# Editing an antibody Fv against a Burkholderiales aminoacyl-tRNA synthetase

Target, an aminoacyl-tRNA synthetase from Burkholderiales (possibly one domain of it): MRMNDQEYFRSCIAKERHLAQLLGHQHIEECYESAGTLWDNAQALPQWTRDWGACGSLMTRFGITVVYGKESGQPETSFATMGSTVVHFADHPNRDRAVMFGIVREVVFLLEHGKAAKAAPETSSGLS

Starting Fv, numbered sequentially along each chain: VH: EVQLVQSGAEVKKPGSSVKVSCKASGGSLRNDVFSWVRQAPGQGLEWMGVIIPIYGLTDYAQKFQGRVTITADESTSTAYMELSSLRSEDTAVYYCARFGLGPGGKLFSYWGQGTLVTVSS VL: NFMLTQPHSVSESPGKTVTISCTRSSGNIGGSSVQWYQQRPGSAPTTVIYRSKYRPSGVPDRFSGSIDSSSNSASLTISGLKTEDEADYYCQSGELLSLVRVFGGGTKLTVL

Predicted starting complex, target first:
């Protein structure tokens, strides 16, 4: 069942906030005068779910591969996968928004469930 | 520089409708916020409503709910506000305002020049 | 549903500092961003403060905004007053999860 436009707007902002928190931003404020842009103090945060430039940077940083699929007997692709994440285009306003949302969701998953390489005790030395 | 140009002044009879246009130039318009604000003679600013075109999302002040419709046409970079069932107290200057992210990650805001709508018999 | 209350007028001499208050009737002033607009006679408004305390490009740093949770109010402070600061000033805010905004009644600043 597809969300209405206001619910979808709020879910995009929530996903962007979650990603920003995982990237280390601690003082996140929302500003509706800039279409729900999130801010860390004076710094505007990227609109990852709605700006291809911002989303594309996530793809290269985290090595995200998008694979398009269609169900057997269907004339058009109906979903995309990125790692553990699946998005169905019918659940989103359009294909672009679905793919960007999925990329952000997969990055959030990787940050929550990936190795804690950044949290290592400040050693870049090889292990024995 | 980004500018907003509104349609010209209008004289309307009570019970009719008015549609004011607001054409934007420069920048990406999909991620911007367009608000409509009016100001009756000698009075303060009154917020009417908003559109966020990338979401097709609109909202209106309760006072105008049911009488106002705000739309945007991305192909012409133009926002519209239509107010129906006009009354004499709707006589005002109607402003559009555009907000978004400018260079250096700062908020920009631009206001149109205003459109005088006079409602009289 | 809430109101924003501003003083009807304030005045001060050039070079001095003025503070214009904006008191919210219900809900927390800090729960949503506050904008401040300047409107000179015969002109469209311009934004001087967004997100309660930040200035758009081109607004002098003598304009500042603040929030006081104990009085449930926002303030616009203009230091080093100049005659060109003579204008009407409006605060604006809303609810966190709503796009609907509310203006204060406006404050006429006279620079004597």
């Amino acid at each position: 069942m597809r969300m209405n436009d206001q619910e979808y707007f709020r879910s995009c902002i929530a996903k962007e906030r979650h990603l920003a928190q995982l990237l280390g931003h601690q003082h996140i404020e929302e500003c509706y005068e800039s279409a729900g842009t999130l801010w860390d103090n004076a710094q505007a945060l990227p609109q990852w779910t709605r700006d291809w430039g911002a989303c594309g940077s996530l793809m290269t940083r985290f090595g995200i591969t998008v694979v398009y699929g269609k169900e057997s007997g269907q004339p058009e692709t109906s979903f995309a996968t990125m790692g553990s994440t699946v998005v169905h285009f019918a659940d989103h306003p359009n294909r672009d928004r679905a793919v960007m949302f999925g990329i952000v969701r997969e990055v959030v998953f990787l940050l929550e469930h990936g190795k804690a390489a950044k949290a290592a005790p400040e050693t870049s030395s090889g292990l024995s | 520089e980004v500018q907003l140009v509104q349609s010209g002044a209008e004289v309307k009879k009570p019970g009719s409708s008015v549609k004011v246009s607001c054409k934007a130039s420069g920048g990406s318009l999909r991620n911007d916020v367009f608000s409509w604000v009016r100001q009756a003679p000698g009075q303060g600013l009154e917020w009417m409503g908003v559109i966020i075109p990338i979401y097709g999302l609109t909202d209106y002040a309760q006072k105008f709910q049911g009488r106002v419709t705000i739309t945007a046409d991305e192909s012409t970079s133009t926002a519209y506000m239509e107010l129906s069932s006009l009354r004499s107290e709707d006589t005002a200057v109607y402003y559009c305002a555009r907000f978004g992210l400018g260079p250096g990650g700062k908020l920009f805001s631009y206001w149109g020049q205003g459109t005088l709508v006079t409602v009289s018999s | 549903n809430f109101m924003l209350t501003q003083p009807h007028s304030v005045s001060e001499s050039p070079g001095k500092t003025v503070t214009i208050s904006c008191t919210r009737s219900s809900g927390n002033i800090g729960g949503s961003s506050v904008q401040w607009y300047q409107q000179r006679p015969g002109s469209a408004p311009t934004t001087v403060i967004y997100r309660s305390k930040y200035r758009p490009s081109g607004v002098p740093d003598r304009f500042s905004g603040s929030i006081d949770s104990s009085s449930n109010s926002a303030s616009l402070t203009i230091s080093g007053l100049k005659t060109e600061d003579e204008a009407d000033y409006y605060c604006q805010s809303g609810e966190l999860l709503s796009l609907v905004r509310v203006f204060g009644g406006g404050t006429k600043l006279t620079v004597l």

All structures and binding effects described here are computed, not measured.

## Design 1

Heavy-chain I54K with light-chain G31D and S98R is predicted to bind more tightly than the starting Fv and becomes the parent. Light-chain Ser98 only grazes target Tyr32, whereas Arg98 hydrogen-bonds to it through its own backbone. Heavy-chain Lys54 and light-chain Asp31 make little or no contact, like their predecessors. Elsewhere, heavy-chain Tyr55 switches its hydrogen bond from target Arg97 to Arg50, and light-chain Ser33 gains hydrogen bonds to target Glu29 and Glu30. No single edit can be credited.

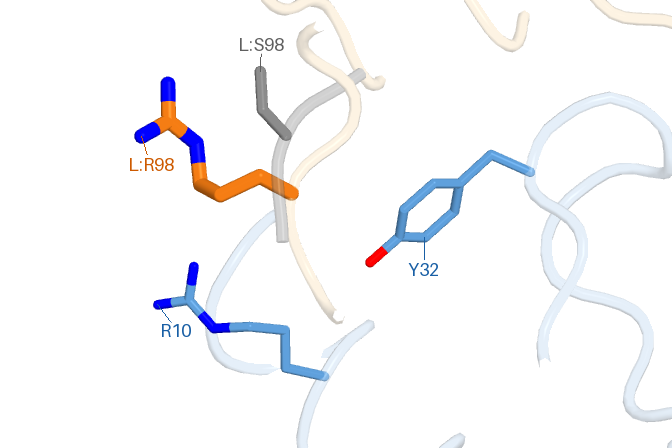
Light-chain S98R, with the old side chain in gray, the new one in orange, and target Arg10 and Tyr32 in blue. Here and below, any dashes link polar atoms that lie close in one sampled model; the text counts only contacts that most of the models share.

## Design 2

Heavy-chain F99H with light-chain R98F is predicted to be tolerated, without improvement, so the parent stays. Heavy-chain His99 rests against target Glu33, as phenylalanine does. Light-chain Phe98 gives up the backbone hydrogen bond to target Tyr32 and lies against target Arg10. New light-chain contacts around target Glu30 may offset losses at target Asn41 and Ala42.

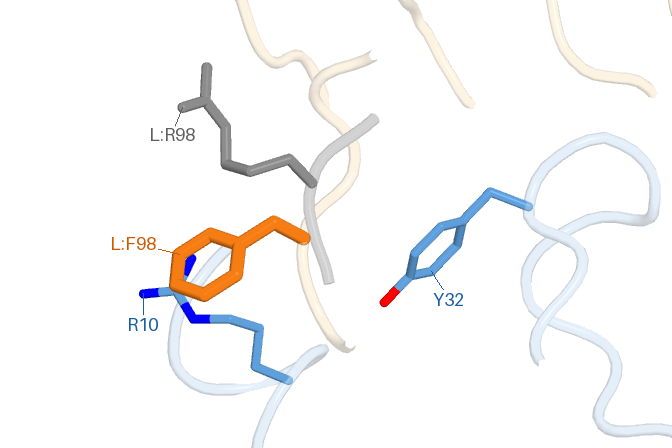
Light-chain R98F with target Arg10 and Tyr32.

## Design 3

With heavy-chain L107I and light-chain S52P and Y54D, the design is predicted to bind more weakly and is dropped. Heavy-chain Ile107 keeps target Glu33 but trades Ser34 for Cys31. Light-chain Pro52 loses a faint contact with target Glu29. Light-chain Tyr54 hydrogen-bonds to the target backbone at Asn41 and Ala42, while the shorter Asp54 makes no lasting contact. That loss may contribute, along with the lost hydrogen bonds of light-chain Ser33.

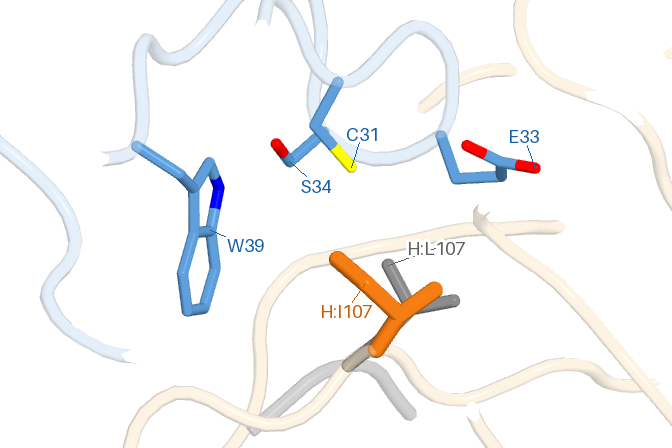
Heavy-chain L107I with target Cys31, Glu33, Ser34 and Trp39.

## Design 4

Heavy-chain I52D leaves predicted binding about the same and is not kept. Isoleucine sits against target Ala35, while aspartate finds no stable partner. Light-chain Asp31 and Ser33 meanwhile form backbone-to-backbone hydrogen bonds with target Glu30, replacing the serine's earlier bonds. Either the isoleucine contributes little or this rearrangement compensates.

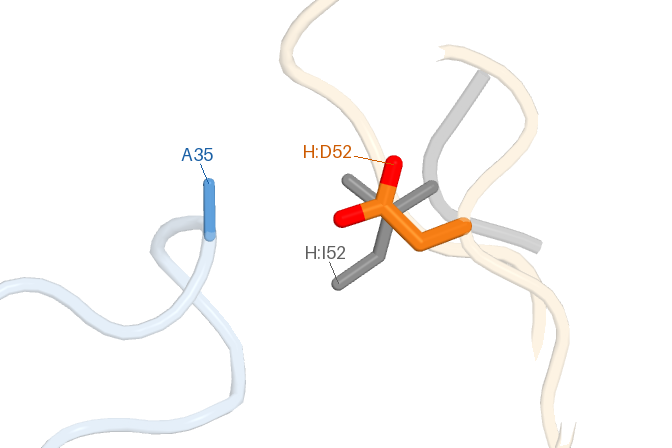
Heavy-chain I52D with target Ala35.

## Design 5

The combination of heavy-chain N31L and light-chain S33T is predicted to be tolerated, and the parent is unchanged. Heavy-chain Asn31 only brushes target Ala35, so little is lost when leucine makes no steady contact. Light-chain Thr33 leans on target Glu29 in place of serine's hydrogen bonds to Glu29 and the Glu30 backbone, suggesting that those particular bonds are replaceable.

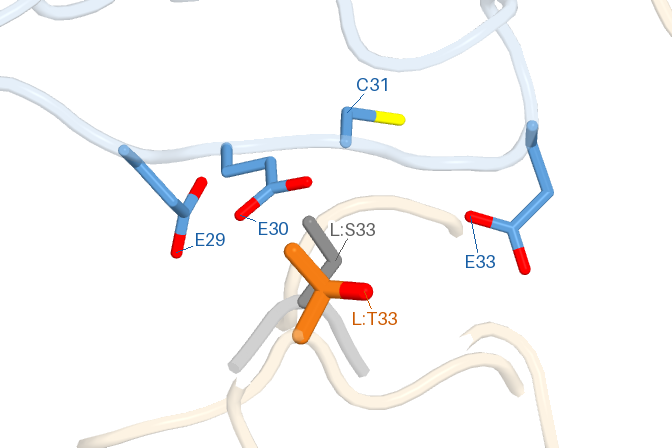
Light-chain S33T with target Glu29, Glu30, Cys31 and Glu33.

## Design 6

Heavy-chain I52F is predicted to be advantageous and is carried forward. Isoleucine covers only target Ala35, while phenylalanine extends over Gly36 too. These small residues leave backbone exposed, which plausibly suits a flat ring. Heavy-chain Leu101 also takes over from Val33 against target Ala35, and light-chain Asp31 pairs backbones with target Glu30. The gain belongs to this lone edit, though part of it may be indirect.

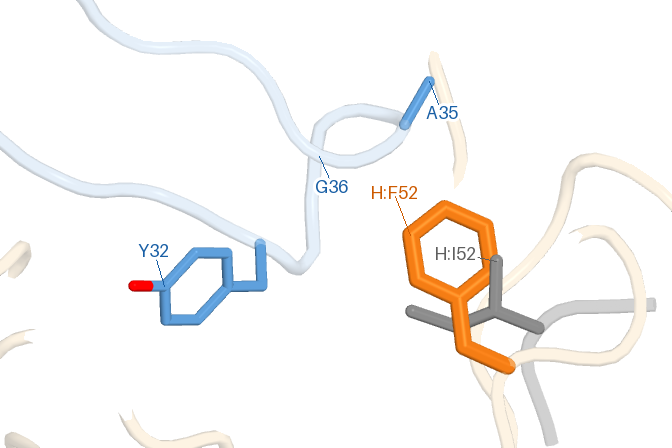
Heavy-chain I52F with target Tyr32, Ala35 and Gly36.

## Design 7

Heavy-chain L101V with light-chain D31N is predicted to bind far more weakly, and neither edit is kept. Heavy-chain Leu101 spans target Ser34, Ala35 and Trp39, but the shorter valine reaches only Ser34. Light-chain Asn31 lacks aspartate's backbone hydrogen bond with target Glu30, and light-chain Ser33 loses its own. Reduced nonpolar burial and broken backbone pairing could each be responsible.

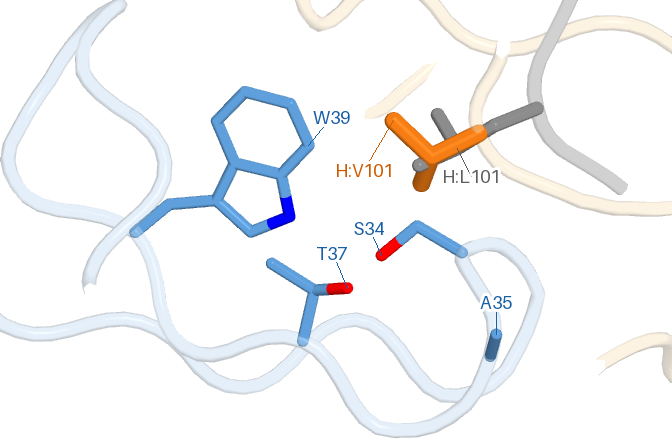
Heavy-chain L101V with target Ser34, Ala35, Thr37 and Trp39.

## Design 8

Together, heavy-chain G56V and F99P and light-chain E95D are predicted to be severely damaging, so the parent stands. Heavy-chain position 56 still skims target Asp5, and Pro99 still touches target Glu33, but removing glycine and adding proline both restrict backbone shape. Light-chain Asp95 brings its negative charge close to target Glu30, which glutamate scarcely contacts. Repulsion or loop strain may be at work, as the heavy chain also loses the Phe52 contact with target Gly36 and the Leu101 contact with target Ala35.

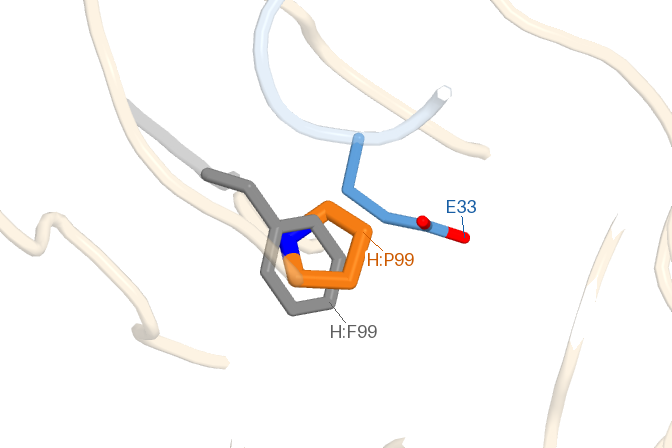
Heavy-chain F99P with target Glu33.

## Design 9

The design carrying heavy-chain L57I and F99Y is predicted to bind more tightly and becomes the parent. Heavy-chain Ile57 keeps leucine's packing against target Asp5 and Phe9, though not Gln6. Heavy-chain Tyr99 lies against target Glu33 just as phenylalanine does. The contacts do not explain the gain or show which edit supplies it.

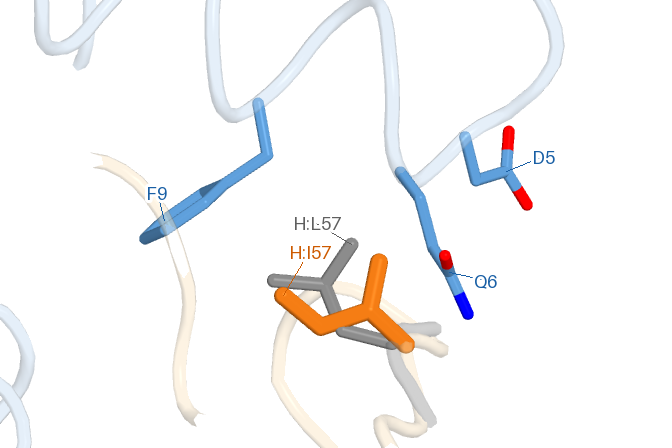
Heavy-chain L57I with target Asp5, Gln6 and Phe9.

## Design 10

Light-chain Q35K and K53L are predicted to be strongly damaging as a pair and are discarded. Light-chain Lys35 forms a salt bridge with target Glu33, which glutamine hardly reaches, while light-chain Leu53 loses a marginal contact with target Asn41. The backbone bonds from light-chain Asp31 and Ser33 to target Glu30 disappear. Light-chain Arg101 already pairs with target Glu33 in the parent, so another positive charge may disrupt more than it adds.

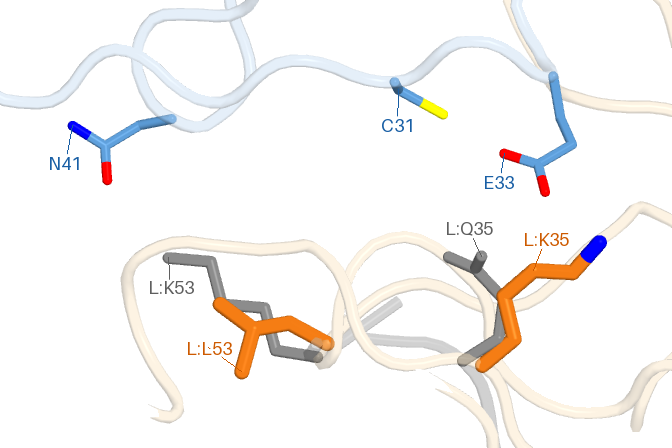
Light-chain Q35K and K53L with target Cys31, Glu33 and Asn41.

## Design 11

Heavy-chain I57F with light-chain R98D is predicted to bind much more weakly, leaving the parent in place. Heavy-chain Phe57 retains target Asp5 and Phe9 and adds Gln6, but heavy-chain Thr58 loses its backbone hydrogen bond to that glutamine. Light-chain Arg98 lies against target Arg10 despite their like charges. Aspartate there forms no salt bridge and merely grazes target Tyr32. Lost packing or the ring's added bulk may explain the drop.

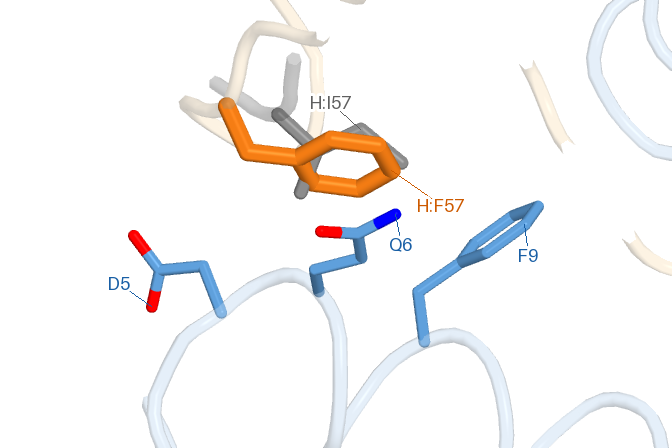
Heavy-chain I57F with target Asp5, Gln6 and Phe9.

## Design 12

With heavy-chain I57S and G100Y and light-chain G30Q, the Fv is predicted to bind far more weakly and is set aside. Heavy-chain Ser57 keeps target Phe9 but loses Asp5, and offers less nonpolar surface than isoleucine. Heavy-chain Tyr100 and light-chain Gln30 remain at the fringe of target Glu33 and Glu29, respectively. Replacing these glycines may strain the loops without adding useful contact.

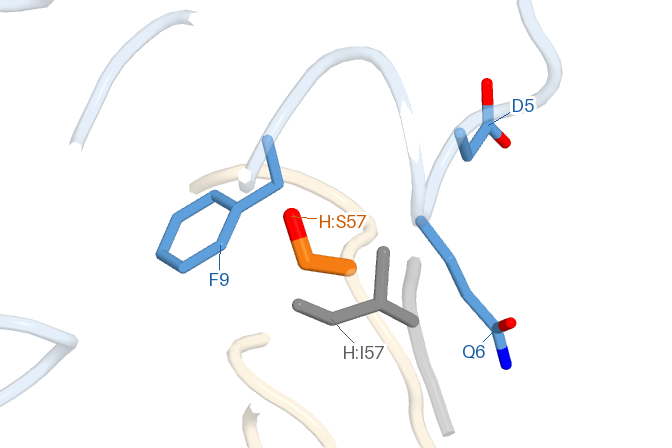
Heavy-chain I57S with target Asp5, Gln6 and Phe9.

## Design 13

The light-chain set Q35I, L97N and R101Y is predicted to be highly damaging and is not adopted. Light-chain Asn97 preserves the backbone hydrogen bond to target Glu30 but loses leucine's hydrophobic contact with target Ile13 and Ala14. Light-chain Tyr101 exchanges the salt bridge with target Glu33 for packing and a hydrogen bond at target Tyr32. Light-chain Ile35 presses on that glutamate more than glutamine does, but cannot balance its charge. Both losses plausibly matter.

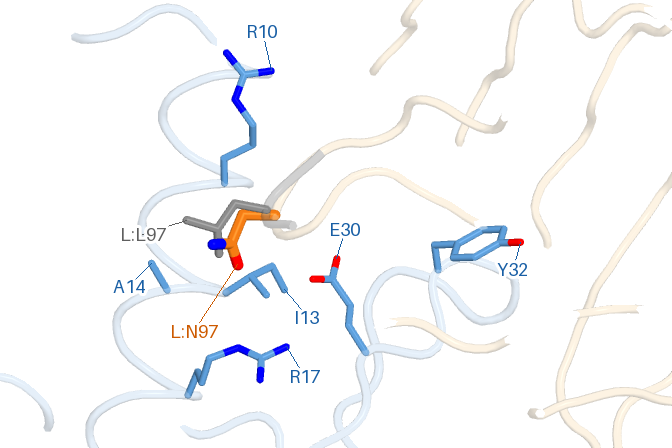
Light-chain L97N with target Arg10, Ile13, Ala14, Arg17, Glu30 and Tyr32.

## Design 14

Heavy-chain Y99M with light-chain L97E and R101V is predicted to bind much more weakly, so the parent is retained. Heavy-chain Met99 maintains contact with target Glu33. Light-chain Glu97 loses both the packing against target Ile13 and Ala14 and the backbone bond to target Glu30. Light-chain Val101 touches target Tyr32 but cannot replace arginine's salt bridge. These losses echo design 13, although neither design separates the two light-chain positions.

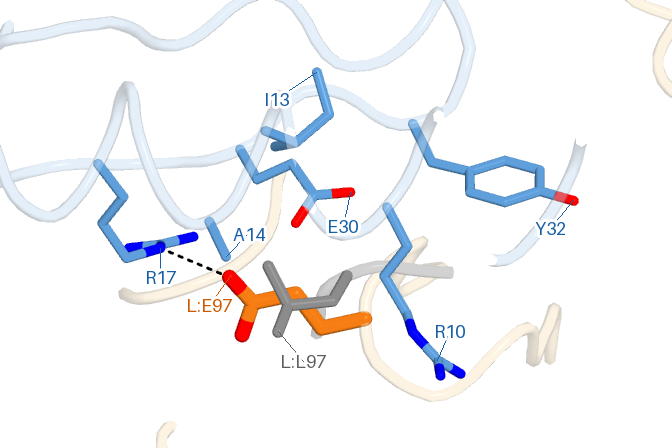
Light-chain L97E with target Arg10, Ile13, Ala14, Arg17, Glu30 and Tyr32.

## The resulting Fv

Design 9 is the best overall. It has a confidently modelled interface and is predicted to bind far more tightly than the starting Fv. It carries heavy-chain I52F, I54K, L57I and F99Y, and light-chain G31D and S98R.

Final sequence: VH: EVQLVQSGAEVKKPGSSVKVSCKASGGSLRNDVFSWVRQAPGQGLEWMGVIFPKYGITDYAQKFQGRVTITADESTSTAYMELSSLRSEDTAVYYCARYGLGPGGKLFSYWGQGTLVTVSS VL: NFMLTQPHSVSESPGKTVTISCTRSSGNIGDSSVQWYQQRPGSAPTTVIYRSKYRPSGVPDRFSGSIDSSSNSASLTISGLKTEDEADYYCQSGELLRLVRVFGGGTKLTVL

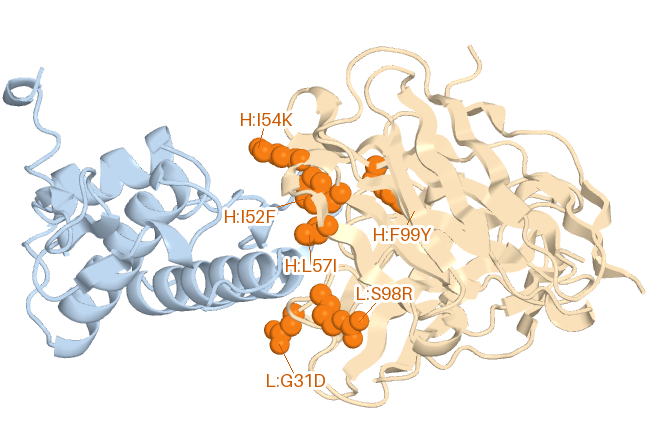
The whole final complex, with the target in pale blue, the binder in pale orange and side chains that differ from the start as orange spheres.

## What this target wants from a binder

In the heavy chain, the predictions favor nonpolar cover over target Ser34 to Gly36. Phe52 has the clearest support, as the only edit that helps when tried alone. Leu101 appears to need its reach to target Ala35, a contact lost in most of the large drops. Aliphatic Ile57 against target Phe9 and aromatic Tyr99 against target Glu33 are favored as a pair, while Tyr55 engages target Phe9 and Arg50.

In the light chain, the predictions favor hydrophobic Leu97 against target Ile13 and Ala14, and a large side chain at position 98 beside target Arg10. Arg51 and Arg101 supply salt bridges to target Glu29 and Glu33, respectively, and Asp31 and Ser33 pair backbones with target Glu30.

The warnings are inferences from combined edits. The predictions argue against shortening heavy-chain Leu101 or light-chain Tyr54, making light-chain position 97 polar, removing light-chain Arg101, or putting serine or phenylalanine at heavy-chain position 57. They also disfavor adding loop prolines, replacing loop glycines, moving an acid closer to target Glu30, and adding another positive charge at target Glu33.